# Substitutions in a nanobody against a Segatella RelE/ParE family toxin

Target, a type II toxin-antitoxin system RelE/ParE family toxin from Segatella: MEVVWSDLALTQLDEVMDYVEEHFGLLTSQKVLHNILEKTDELAQYSTHGIYDARYTSWVSGQDMVIRHLLLAPNRVYYLIDGEQIVIMGIVHVKRSPQAVTSMIKRFLEEYDKNR

Starting nanobody, numbered sequentially along the chain: QLQLQESGPGLVKPSETLSLTCTVSGGSVSSGGYFWGWIRQPPGKGLEWIGDIFDLEYIGYNPSLENRVTISVDTSKNQFSLKLSSVTAADTAVYYCARDEIDDDTEEMTVVRGQGTLVTVSS

Folding the sequences together gives this model.
């Protein structure tokens, strides 16, 4: 399986790295980045390792499309399984409102369905 | 036994900066696996998350406040602090500092918080 990152997820990753570097320095920022990349890359072999998101999966257009998330505290990393592809949809703090997460997922799926 | 105590002025003038400190006893702000942060409750409303620091590695802010909020840690004093700039009457609330832990399996939060301190924004 192949792991790819959405534009939004890359932007969110950059924001996380910038905040960590500003407050805790470059070395800590590099450790955080490495952990996120390692855990998301593992999804290529262990695509079902994350927690199943039944509500968000009910919104997908494909019968075999599944939405899951990894808990990488303090963040959740949401991803879509679509055939042989895993798409990292976004990285959000566990305390982000349910409405913010819902809006993120809906916007991703609308854009994703246009480009299928 | 872990205890958290808020301190700071109870009255702040509009447009000024609200500043609070949380003093931690019976534990360490450097302990791994914890969120150290701030929540507030405006009169007659629900709790609102302001922001936190996780493991001294991550900072998260409520997006509605992020352009006005700063959270910092002083490990030598075992304290962490909140600054909220350009306050208005809408920032009047009971402010709590808190330590949170999330369970990896259930995703349930275990919260220890202070007694809270009322901050009133008034001329």
């Amino acid at each position: 399986m192949e792991v790819v990152w959405s534009d939004l997820a890359l932007t969110q990753l950059d924001e996380v790295m910038d905040y960590v570097e500003e407050h805790f320095g470059l070395l800590t920022s590099q450790k955080v980045l490495h952990n996120i990349l390692e855990k998301t890359d593992e999804l290529a072999q262990y695509s079902t390792h994350g927690i199943y998101d039944a509500r968000y999966t009910s919104w997908v257009s494909g019968q075999d499309m599944v939405i899951r998330h990894l808990l990488l505290a303090p963040n959740r990393v949401y991803y879509l399984i679509d055939g042989e592809q895993i798409v990292i949809m976004g990285i959000v703090h566990v305390k982000r409102s349910p409405q913010a997460v819902t809006s993120m997922i809906k916007r991703f799926l609308e854009e994703y369905d246009k480009n299928r | 036994q872990l205890q958290l105590q808020e301190s700071g002025p109870g009255l702040v003038k509009p447009s000024e900066t609200l500043s609070l400190t949380c003093t931690v006893s019976g534990g360490s702000v450097s302990s791994g696996g914890y969120f150290w942060g701030w929540i507030r409750q405006p009169p007659g409303k629900g709790l609102e998350w302001i922001g936190d620091i996780f493991d001294l590695e991550y900072i998260g802010y409520n997006p509605s406040l992020e352009n006005r909020v700063t959270i910092s840690v002083d490990t030598s004093k075992n304290q962490f602090s909140l600054k909220l700039s350009s306050v208005t009457a809408a920032d009047t609330a009971v402010y709590y500092c808190a330590r949170d832990e999330i369970d990896d399996d259930t995703e349930e939060m275990t919260v220890v918080r202070g007694q809270g301190t009322l901050v009133t924004v008034s001329s």

All structures and effects on binding here are a computational model's best guesses, and none has been measured.

## 1. I59Q

Does I59Q compromise recognition of the target?

Prediction: Yes, severely. In the starting design, our first baseline, CDR2 residue Ile59 rests against the target's His23 and Phe24. With glutamine there, no reliable complex emerges. A polar amide is probably a poor replacement for a hydrocarbon against these rings, and Ile59 stays.

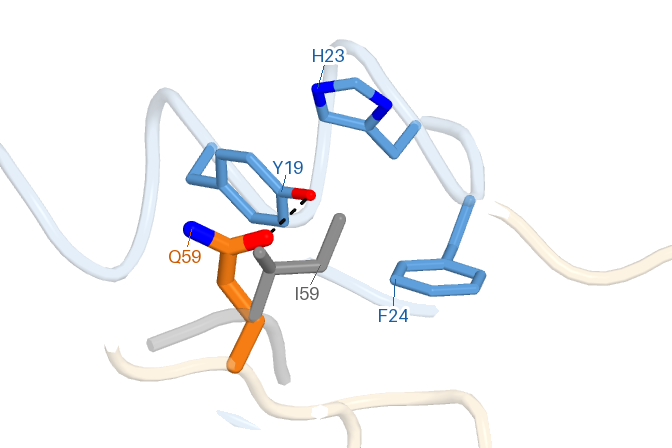
I59Q, with the old side chain in gray, the new one in orange, and target residues Tyr19, His23 and Phe24 in blue. Only one of the repeated predictions is pictured each time, with dashes for its possible hydrogen bonds; the text follows the consensus of the predictions, so the two can differ.

## 2. G60H

What's the verdict on G60H?

Prediction: Unfavourable, with much weaker binding. Gly60 in CDR2 only grazes the target's His93, and the histidine candidate cannot be placed on the target with confidence. There may be no room for a side chain here, or the backbone may need glycine's flexibility. The baseline stands.

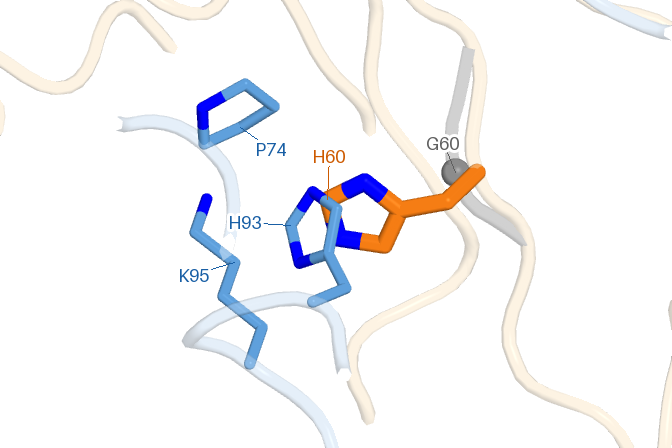
G60H laid onto the baseline's pose, with target residues Pro74, His93 and Lys95.

## 3. E107L

How would you characterise the effect of E107L on binding?

Prediction: Unfavourable, as binding suffers greatly. Glu107 in CDR3 lies against the target's Ile51, His69 and Leu71, hydrogen-bonds to His69 and forms a salt bridge with Arg76. Leucine can supply nonpolar surface but neither polar interaction, which probably explains why the candidate finds no convincing fit. Glu107 is kept.

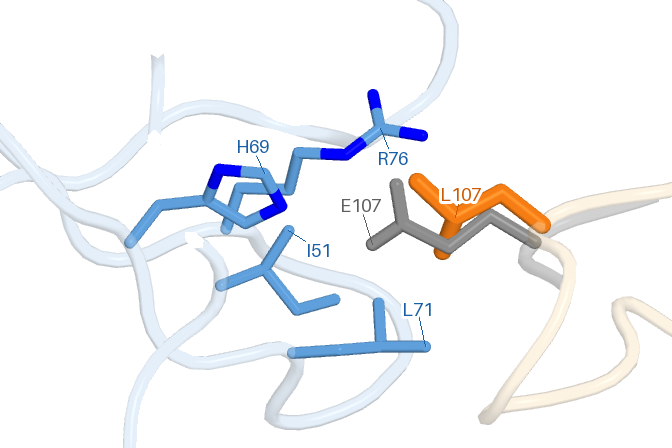
E107L laid onto the baseline's pose, with target residues Ile51, His69, Leu71 and Arg76.

## 4. I59R

Quick check on I59R: gain, loss, or wash?

Prediction: A large loss. Arginine puts a long, charged side chain where the binder's Ile59 meets the target's His23 and Phe24, and the binding mode becomes uncertain. Together with the glutamine result, this suggests that the patch prefers a compact hydrophobic partner. The baseline is unchanged.

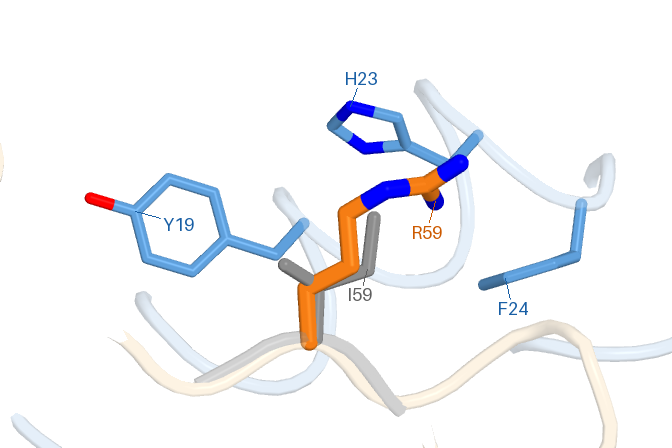
I59R laid onto the baseline's pose, with target residues Tyr19, His23 and Phe24.

## 5. Y58F+D105I

How would Y58F+D105I change the binder's engagement with the target?

Prediction: It strengthens engagement greatly. In CDR2, Phe58 keeps tyrosine's contacts with the target's Val16, Val32 and Pro74. In CDR3, Asp105 has no steady partner, while Ile105 brushes the target's Ile51. Elsewhere, the binder's Ile59 gains contact with target Tyr19, its Tyr61 hydrogen-bonds to target His23, and its Asp100 settles against target Lys95.

Removing a hydroxyl from nonpolar surroundings may let the whole interface seat better, although neither substitution can be credited separately. Both enter the baseline.

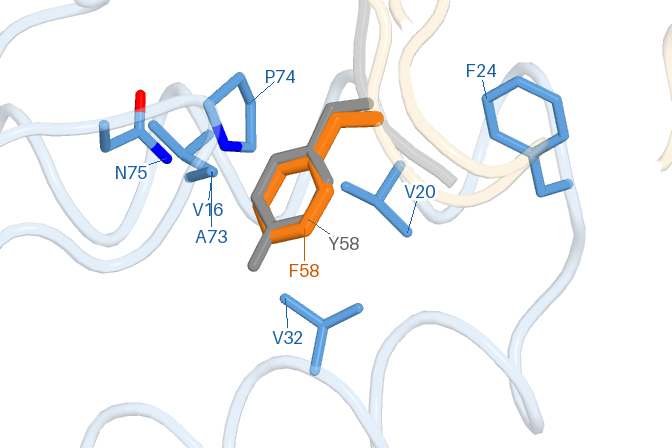
Y58F among target residues including Val16, Val20, Val32 and Pro74.

## 6. F35N

Does F35N compromise recognition of the target?

Prediction: Yes, recognition is badly compromised. Phe35 in CDR1 spans the target's Pro74, His93, Val94 and Lys95. Small, polar asparagine presumably cannot cover that surface, and no dependable bound arrangement remains. Phe35 stays.

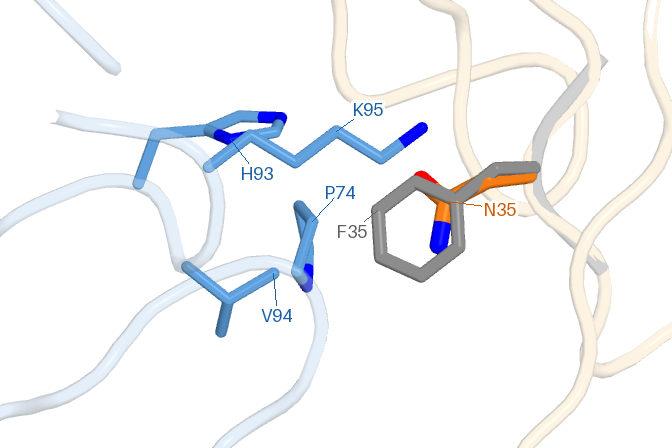
F35N laid onto the baseline's pose, with target residues Pro74, His93, Val94 and Lys95.

## 7. D52I+F58R

What's the verdict on D52I+F58R?

Prediction: Unfavourable, with far weaker binding. Asp52 in CDR2 hydrogen-bonds to the target's His93 and pairs with its Lys95, while the binder's Phe58 sits against target Val16, Val32 and Pro74. The candidate removes a charge that has a partner and adds one to a nonpolar patch. Either change could explain why it docks unreliably, and neither is kept.

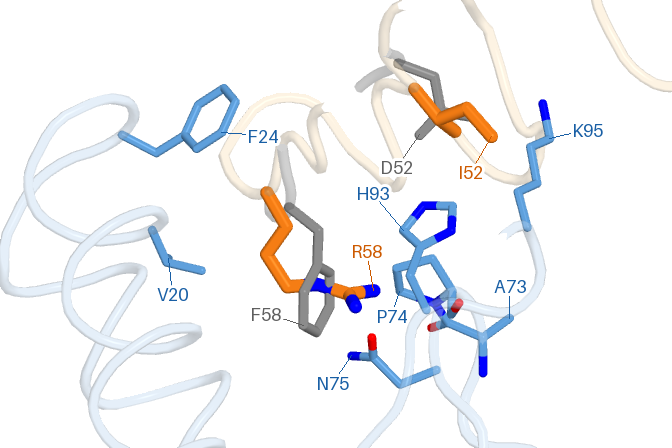
D52I+F58R laid onto the baseline's pose, with target residues including Val20, Pro74, His93 and Lys95.

## 8. E107Y

How would you characterise the effect of E107Y?

Prediction: Strongly unfavourable, as binding suffers. Tyrosine can form hydrogen bonds, as the binder's Glu107 does with target His69, yet it gives no trustworthy complex. Like leucine, it cannot form a salt bridge with target Arg76, so the negative charge seems important, though the ring's bulk may also hurt. Glu107 remains.

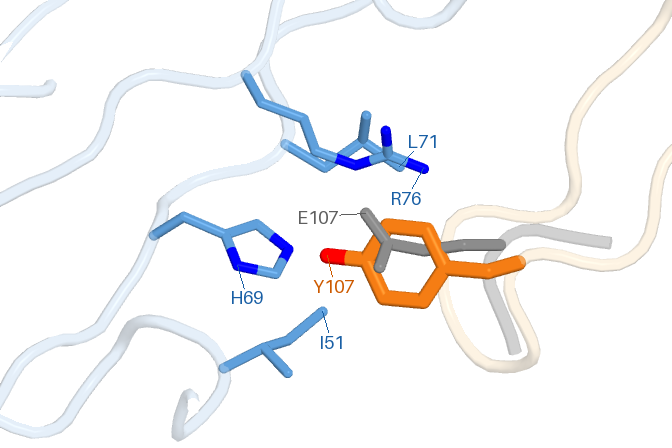
E107Y laid onto the baseline's pose, with target residues Ile51, His69, Leu71 and Arg76.

## 9. L56G+G60S

Is L56G+G60S a gain, a loss, or a wash?

Prediction: A heavy loss. These CDR2 residues make only glancing contacts, Leu56 with the target's Phe24 and Thr28, and Gly60 with its His93. Such light contacts do not explain why the candidate has no clear placement. Adding one glycine and removing another may reshape the loop, and G60H also points to sensitivity at position 60. The baseline holds.

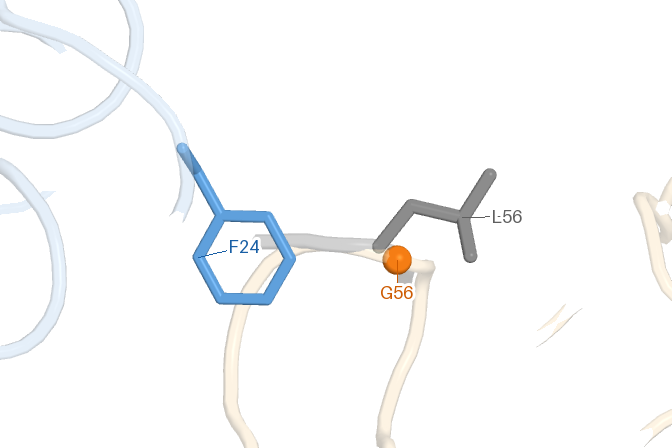
L56G beside target residue Phe24.

## 10. F58Y+M109I

How would F58Y+M109I change engagement with the target?

Prediction: It weakens engagement sharply. The binder's restored Tyr58 still meets target Val16 and Pro74 but trades Val32 for His93. In CDR3, Met109 lies against target Lys95, which Ile109 scarcely reaches. The hydrogen bond from the binder's Tyr61 to target His23 also disappears.

This fits a preference for phenylalanine at 58, but the shorter, branched side chain at 109 could share the blame. Neither substitution is carried forward.

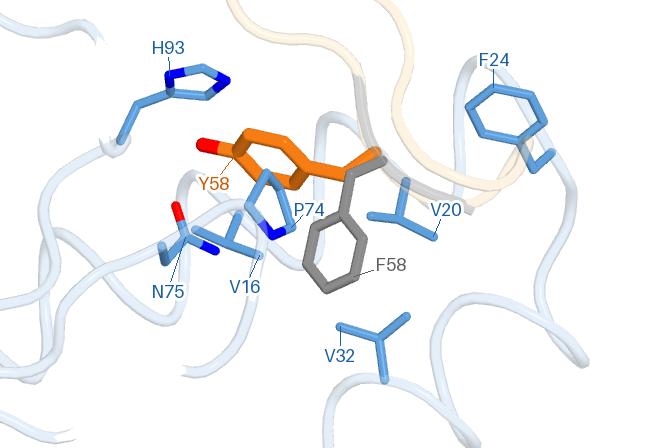
F58Y with target residues including Val16, Val32, Pro74 and His93.

## 11. F54Y

Does F54Y compromise recognition of the target?

Prediction: No, recognition improves. Both rings at this CDR2 position rest on the target's Ala73 and Pro74, so these contacts do not explain the gain. Perhaps the ring's tip faces water, where a hydroxyl is comfortable. As the only change, Tyr54 earns the credit and joins the baseline.

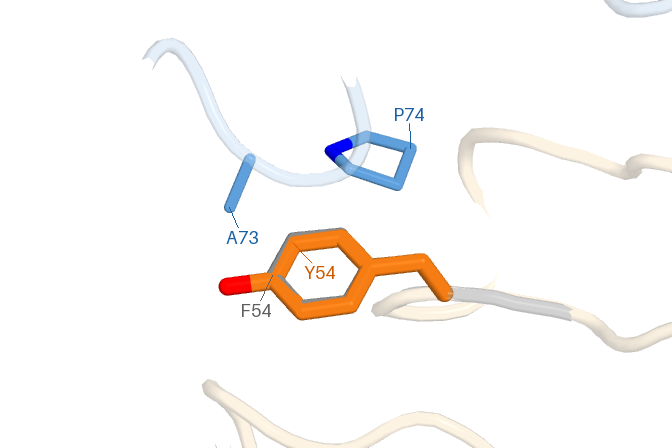
F54Y beside target residues Ala73 and Pro74.

## 12. I102Q+D104E

What's the verdict on I102Q+D104E?

Prediction: Unfavourable, with much weaker binding. Ile102 in CDR3 bridges the target's Leu71 and Val94, whereas Gln102 keeps only Leu71. The binder's residue 104 just skims that leucine as either acid. Farther away, the binder's Ile59 leaves target Tyr19, and its Tyr61 loses the hydrogen bond to target His23. An amide between two hydrophobic residues is the likelier cause, though it is not tested alone. The pair is dropped.

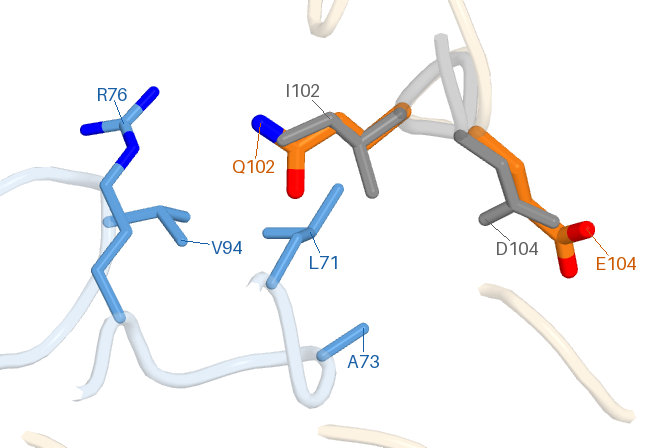
I102Q+D104E with target residues Leu71, Ala73, Arg76 and Val94.

## 13. D52S+F58R

How would you characterise the effect of D52S+F58R?

Prediction: Unfavourable, as binding suffers severely. Serine at binder position 52 could in principle hydrogen-bond to target His93, but it has no charge for target Lys95. Arginine again replaces the binder's Phe58, which now touches target Val20 as well as Val16, Val32 and Pro74. The complex is as poorly defined as in candidate 7, so a polar residue at 52 does not rescue the combination. The baseline stands.

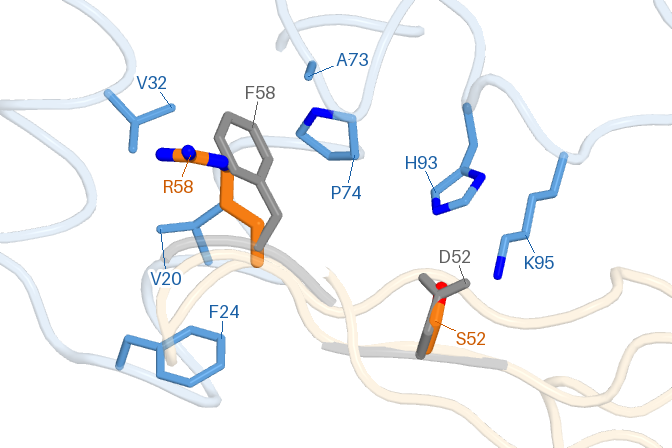
D52S+F58R laid onto the baseline's pose, with target residues including Val20, Val32, His93 and Lys95.

## 14. D52R+I102T

Quick check on D52R+I102T: gain, loss, or wash?

Prediction: A large loss, with no credible docking. Reversing the charge of the binder's Asp52 probably turns attraction to target Lys95 into repulsion. Threonine also offers target Leu71 and Val94 less nonpolar surface than the binder's Ile102 does. The two effects cannot be separated, and both substitutions are discarded.

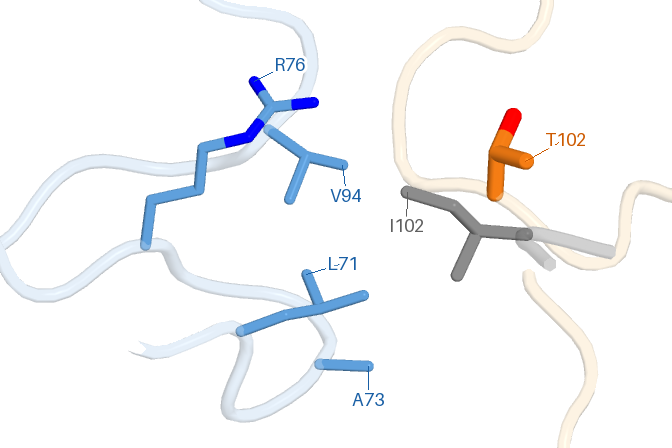
I102T laid onto the baseline's pose, with target residues Leu71, Ala73, Arg76 and Val94.

## 15. E57I+I59T

How would E57I+I59T change the binder's engagement?

Prediction: It weakens engagement. Glu57 in CDR2 touches the target's Thr28 and Val32 and forms a salt bridge with its Lys31, while Ile57 meets target Val20 and Phe24 instead. The binder's Thr59 keeps contact with target Tyr19 and adds a hydrogen bond to it, but gives up His23 and Phe24.

The binder's Ile53 also leaves target Phe24, and its Tyr61 loses target Tyr19 and His23. The new contacts apparently do not repay these losses, so the baseline stays.

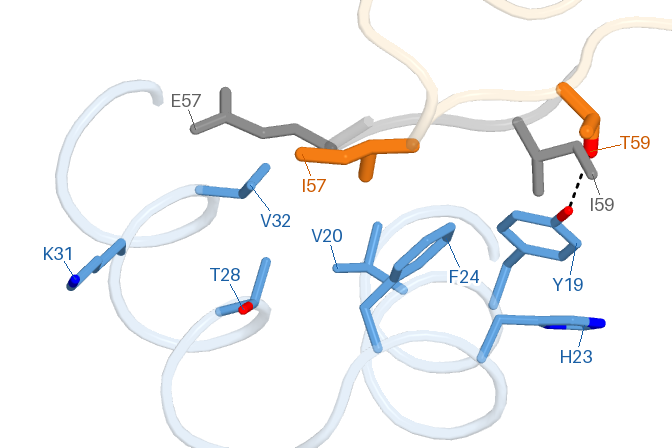
E57I+I59T with target residues including Tyr19, Val20, His23, Phe24 and Lys31.

## 16. D52L

Does D52L compromise recognition of the target?

Prediction: Yes, severely. Leucine branches much like the binder's Asp52, but can neither hydrogen-bond to target His93 nor pair with target Lys95, and the candidate finds no secure position. Because it stands alone, this substitution shows that changing Asp52 is enough to cause a large loss, most likely through those polar interactions. Asp52 is retained.

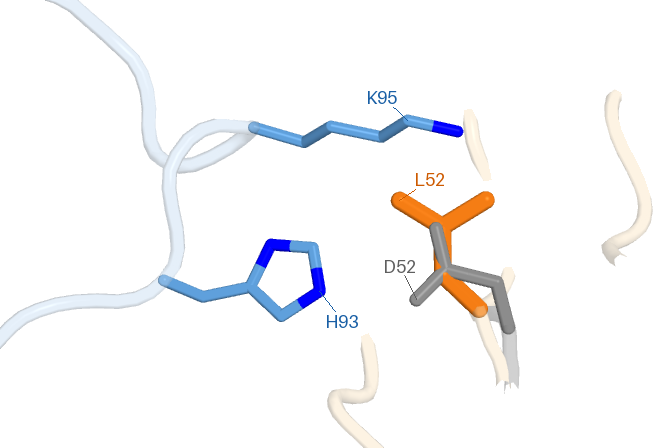
D52L laid onto the baseline's pose, with target residues His93 and Lys95.

## 17. F58V+M109E

What's the verdict on F58V+M109E?

Prediction: Unfavourable, with far weaker binding and no well-defined complex. Valine is hydrophobic but probably too short to replace the binder's Phe58 among target Val16, Val20, Val32 and Pro74. The binder's Met109 lies against target Val94 and Lys95, and although glutamate might attract that lysine, it offers less nonpolar surface. Either substitution could be responsible, and neither is kept.

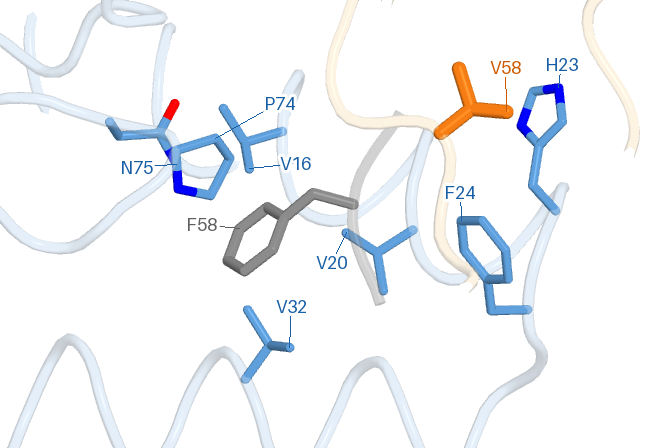
F58V laid onto the baseline's pose, with target residues including Val16, Val20, Val32 and Pro74.

## 18. E57I+D104E

How would you characterise the effect of E57I+D104E?

Prediction: Neutral, with binding essentially unaltered. The binder's residue 57 exchanges target Thr28, Lys31 and Val32 for Phe24, while its residue 104 still only grazes target Leu71. Meanwhile the binder's Ile53 and Ile59 lose target Phe24, and Ile59 loses His23 too.

The salt bridge to Lys31 therefore looks dispensable. That this pair is tolerated also points toward I102Q and I59T as the costly substitutions in candidates 12 and 15. The baseline is unchanged.

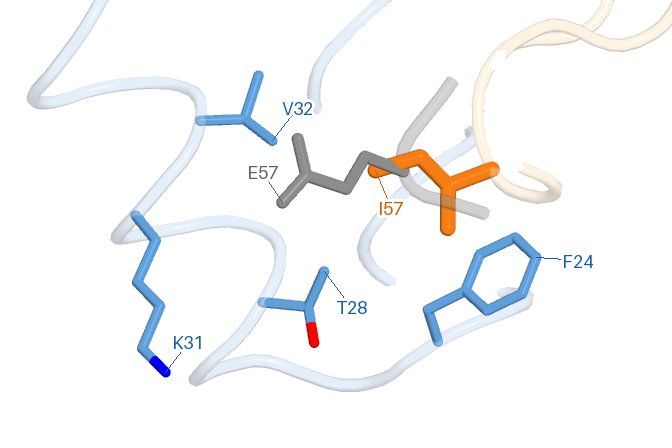
E57I with target residues Phe24, Thr28, Lys31 and Val32.

## 19. E57L+V111T

Is E57L+V111T a gain, a loss, or a wash?

Prediction: A gain. The binder's Leu57 leans on target Phe24, giving up glutamate's contacts with Thr28, Lys31 and Val32. Again the binder's Ile53 and Ile59 release target Phe24, and Ile59 releases His23. Residue 111 in CDR3 has no steady target contact as valine or threonine.

These changes mirror those in candidate 18, so contacts alone do not explain the gain. Leucine may fit the ring better than isoleucine, or Thr111 may help indirectly. Both substitutions are kept.

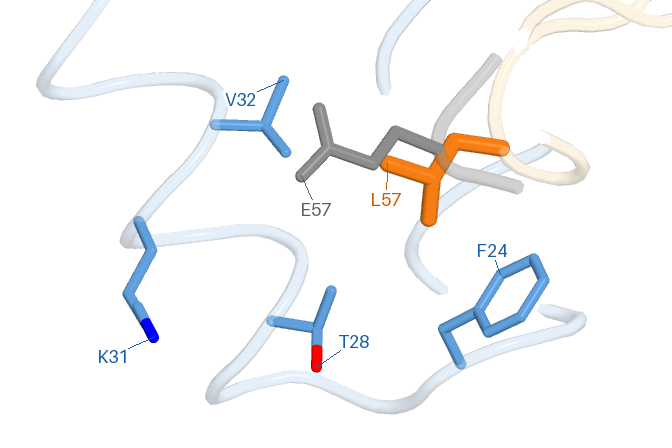
E57L with target residues Phe24, Thr28, Lys31 and Val32.

## The resulting design

Candidate 19 is the best overall. It carries F54Y+E57L+Y58F+D105I+V111T, has a confidently modelled interface, and is predicted to bind far better than the starting nanobody.

Final sequence: QLQLQESGPGLVKPSETLSLTCTVSGGSVSSGGYFWGWIRQPPGKGLEWIGDIYDLLFIGYNPSLENRVTISVDTSKNQFSLKLSSVTAADTAVYYCARDEIDDITEEMTTVRGQGTLVTVSS

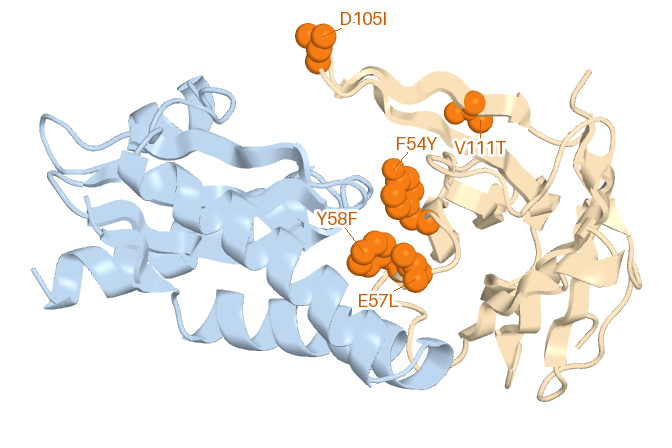
The whole final complex, with the target in pale blue, the binder in pale orange, and the side chains that differ from the start as orange spheres.

## What this target wants from a binder

The predictions favour acidic side chains facing the target's Lys95 and Arg76. The binder's Asp52 pairs with Lys95 and hydrogen-bonds to target His93, while its Glu107 pairs with Arg76 and hydrogen-bonds to target His69. The binder's Asp100 also pairs with Lys95, but it is never varied, and neither are the framework contacts Trp49 and Pro63.

Around these charges, the predictions favour well-fitted hydrophobic side chains. The aromatic ones are Phe35 on target Pro74, His93 and Val94, Tyr54 on target Ala73 and Pro74, and Phe58 among target Val16, Val20, Val32 and Pro74. The aliphatic ones are Leu57 on target Phe24, Ile59 on target Tyr19, Ile102 across target Leu71 and Val94, and Met109 along target Lys95. Support for the choices at binder positions 57, 58, 102 and 109, as for Ile105 and Thr111, comes only from paired substitutions.

The predictions argue against removing the binder's acids at 52 and 107, making 35, 59 or 102 polar, putting a charged or small residue at 58, and replacing Gly60. They also suggest judging each hydroxyl by its surroundings, since tyrosine is preferred at 54 while phenylalanine appears to suit 58.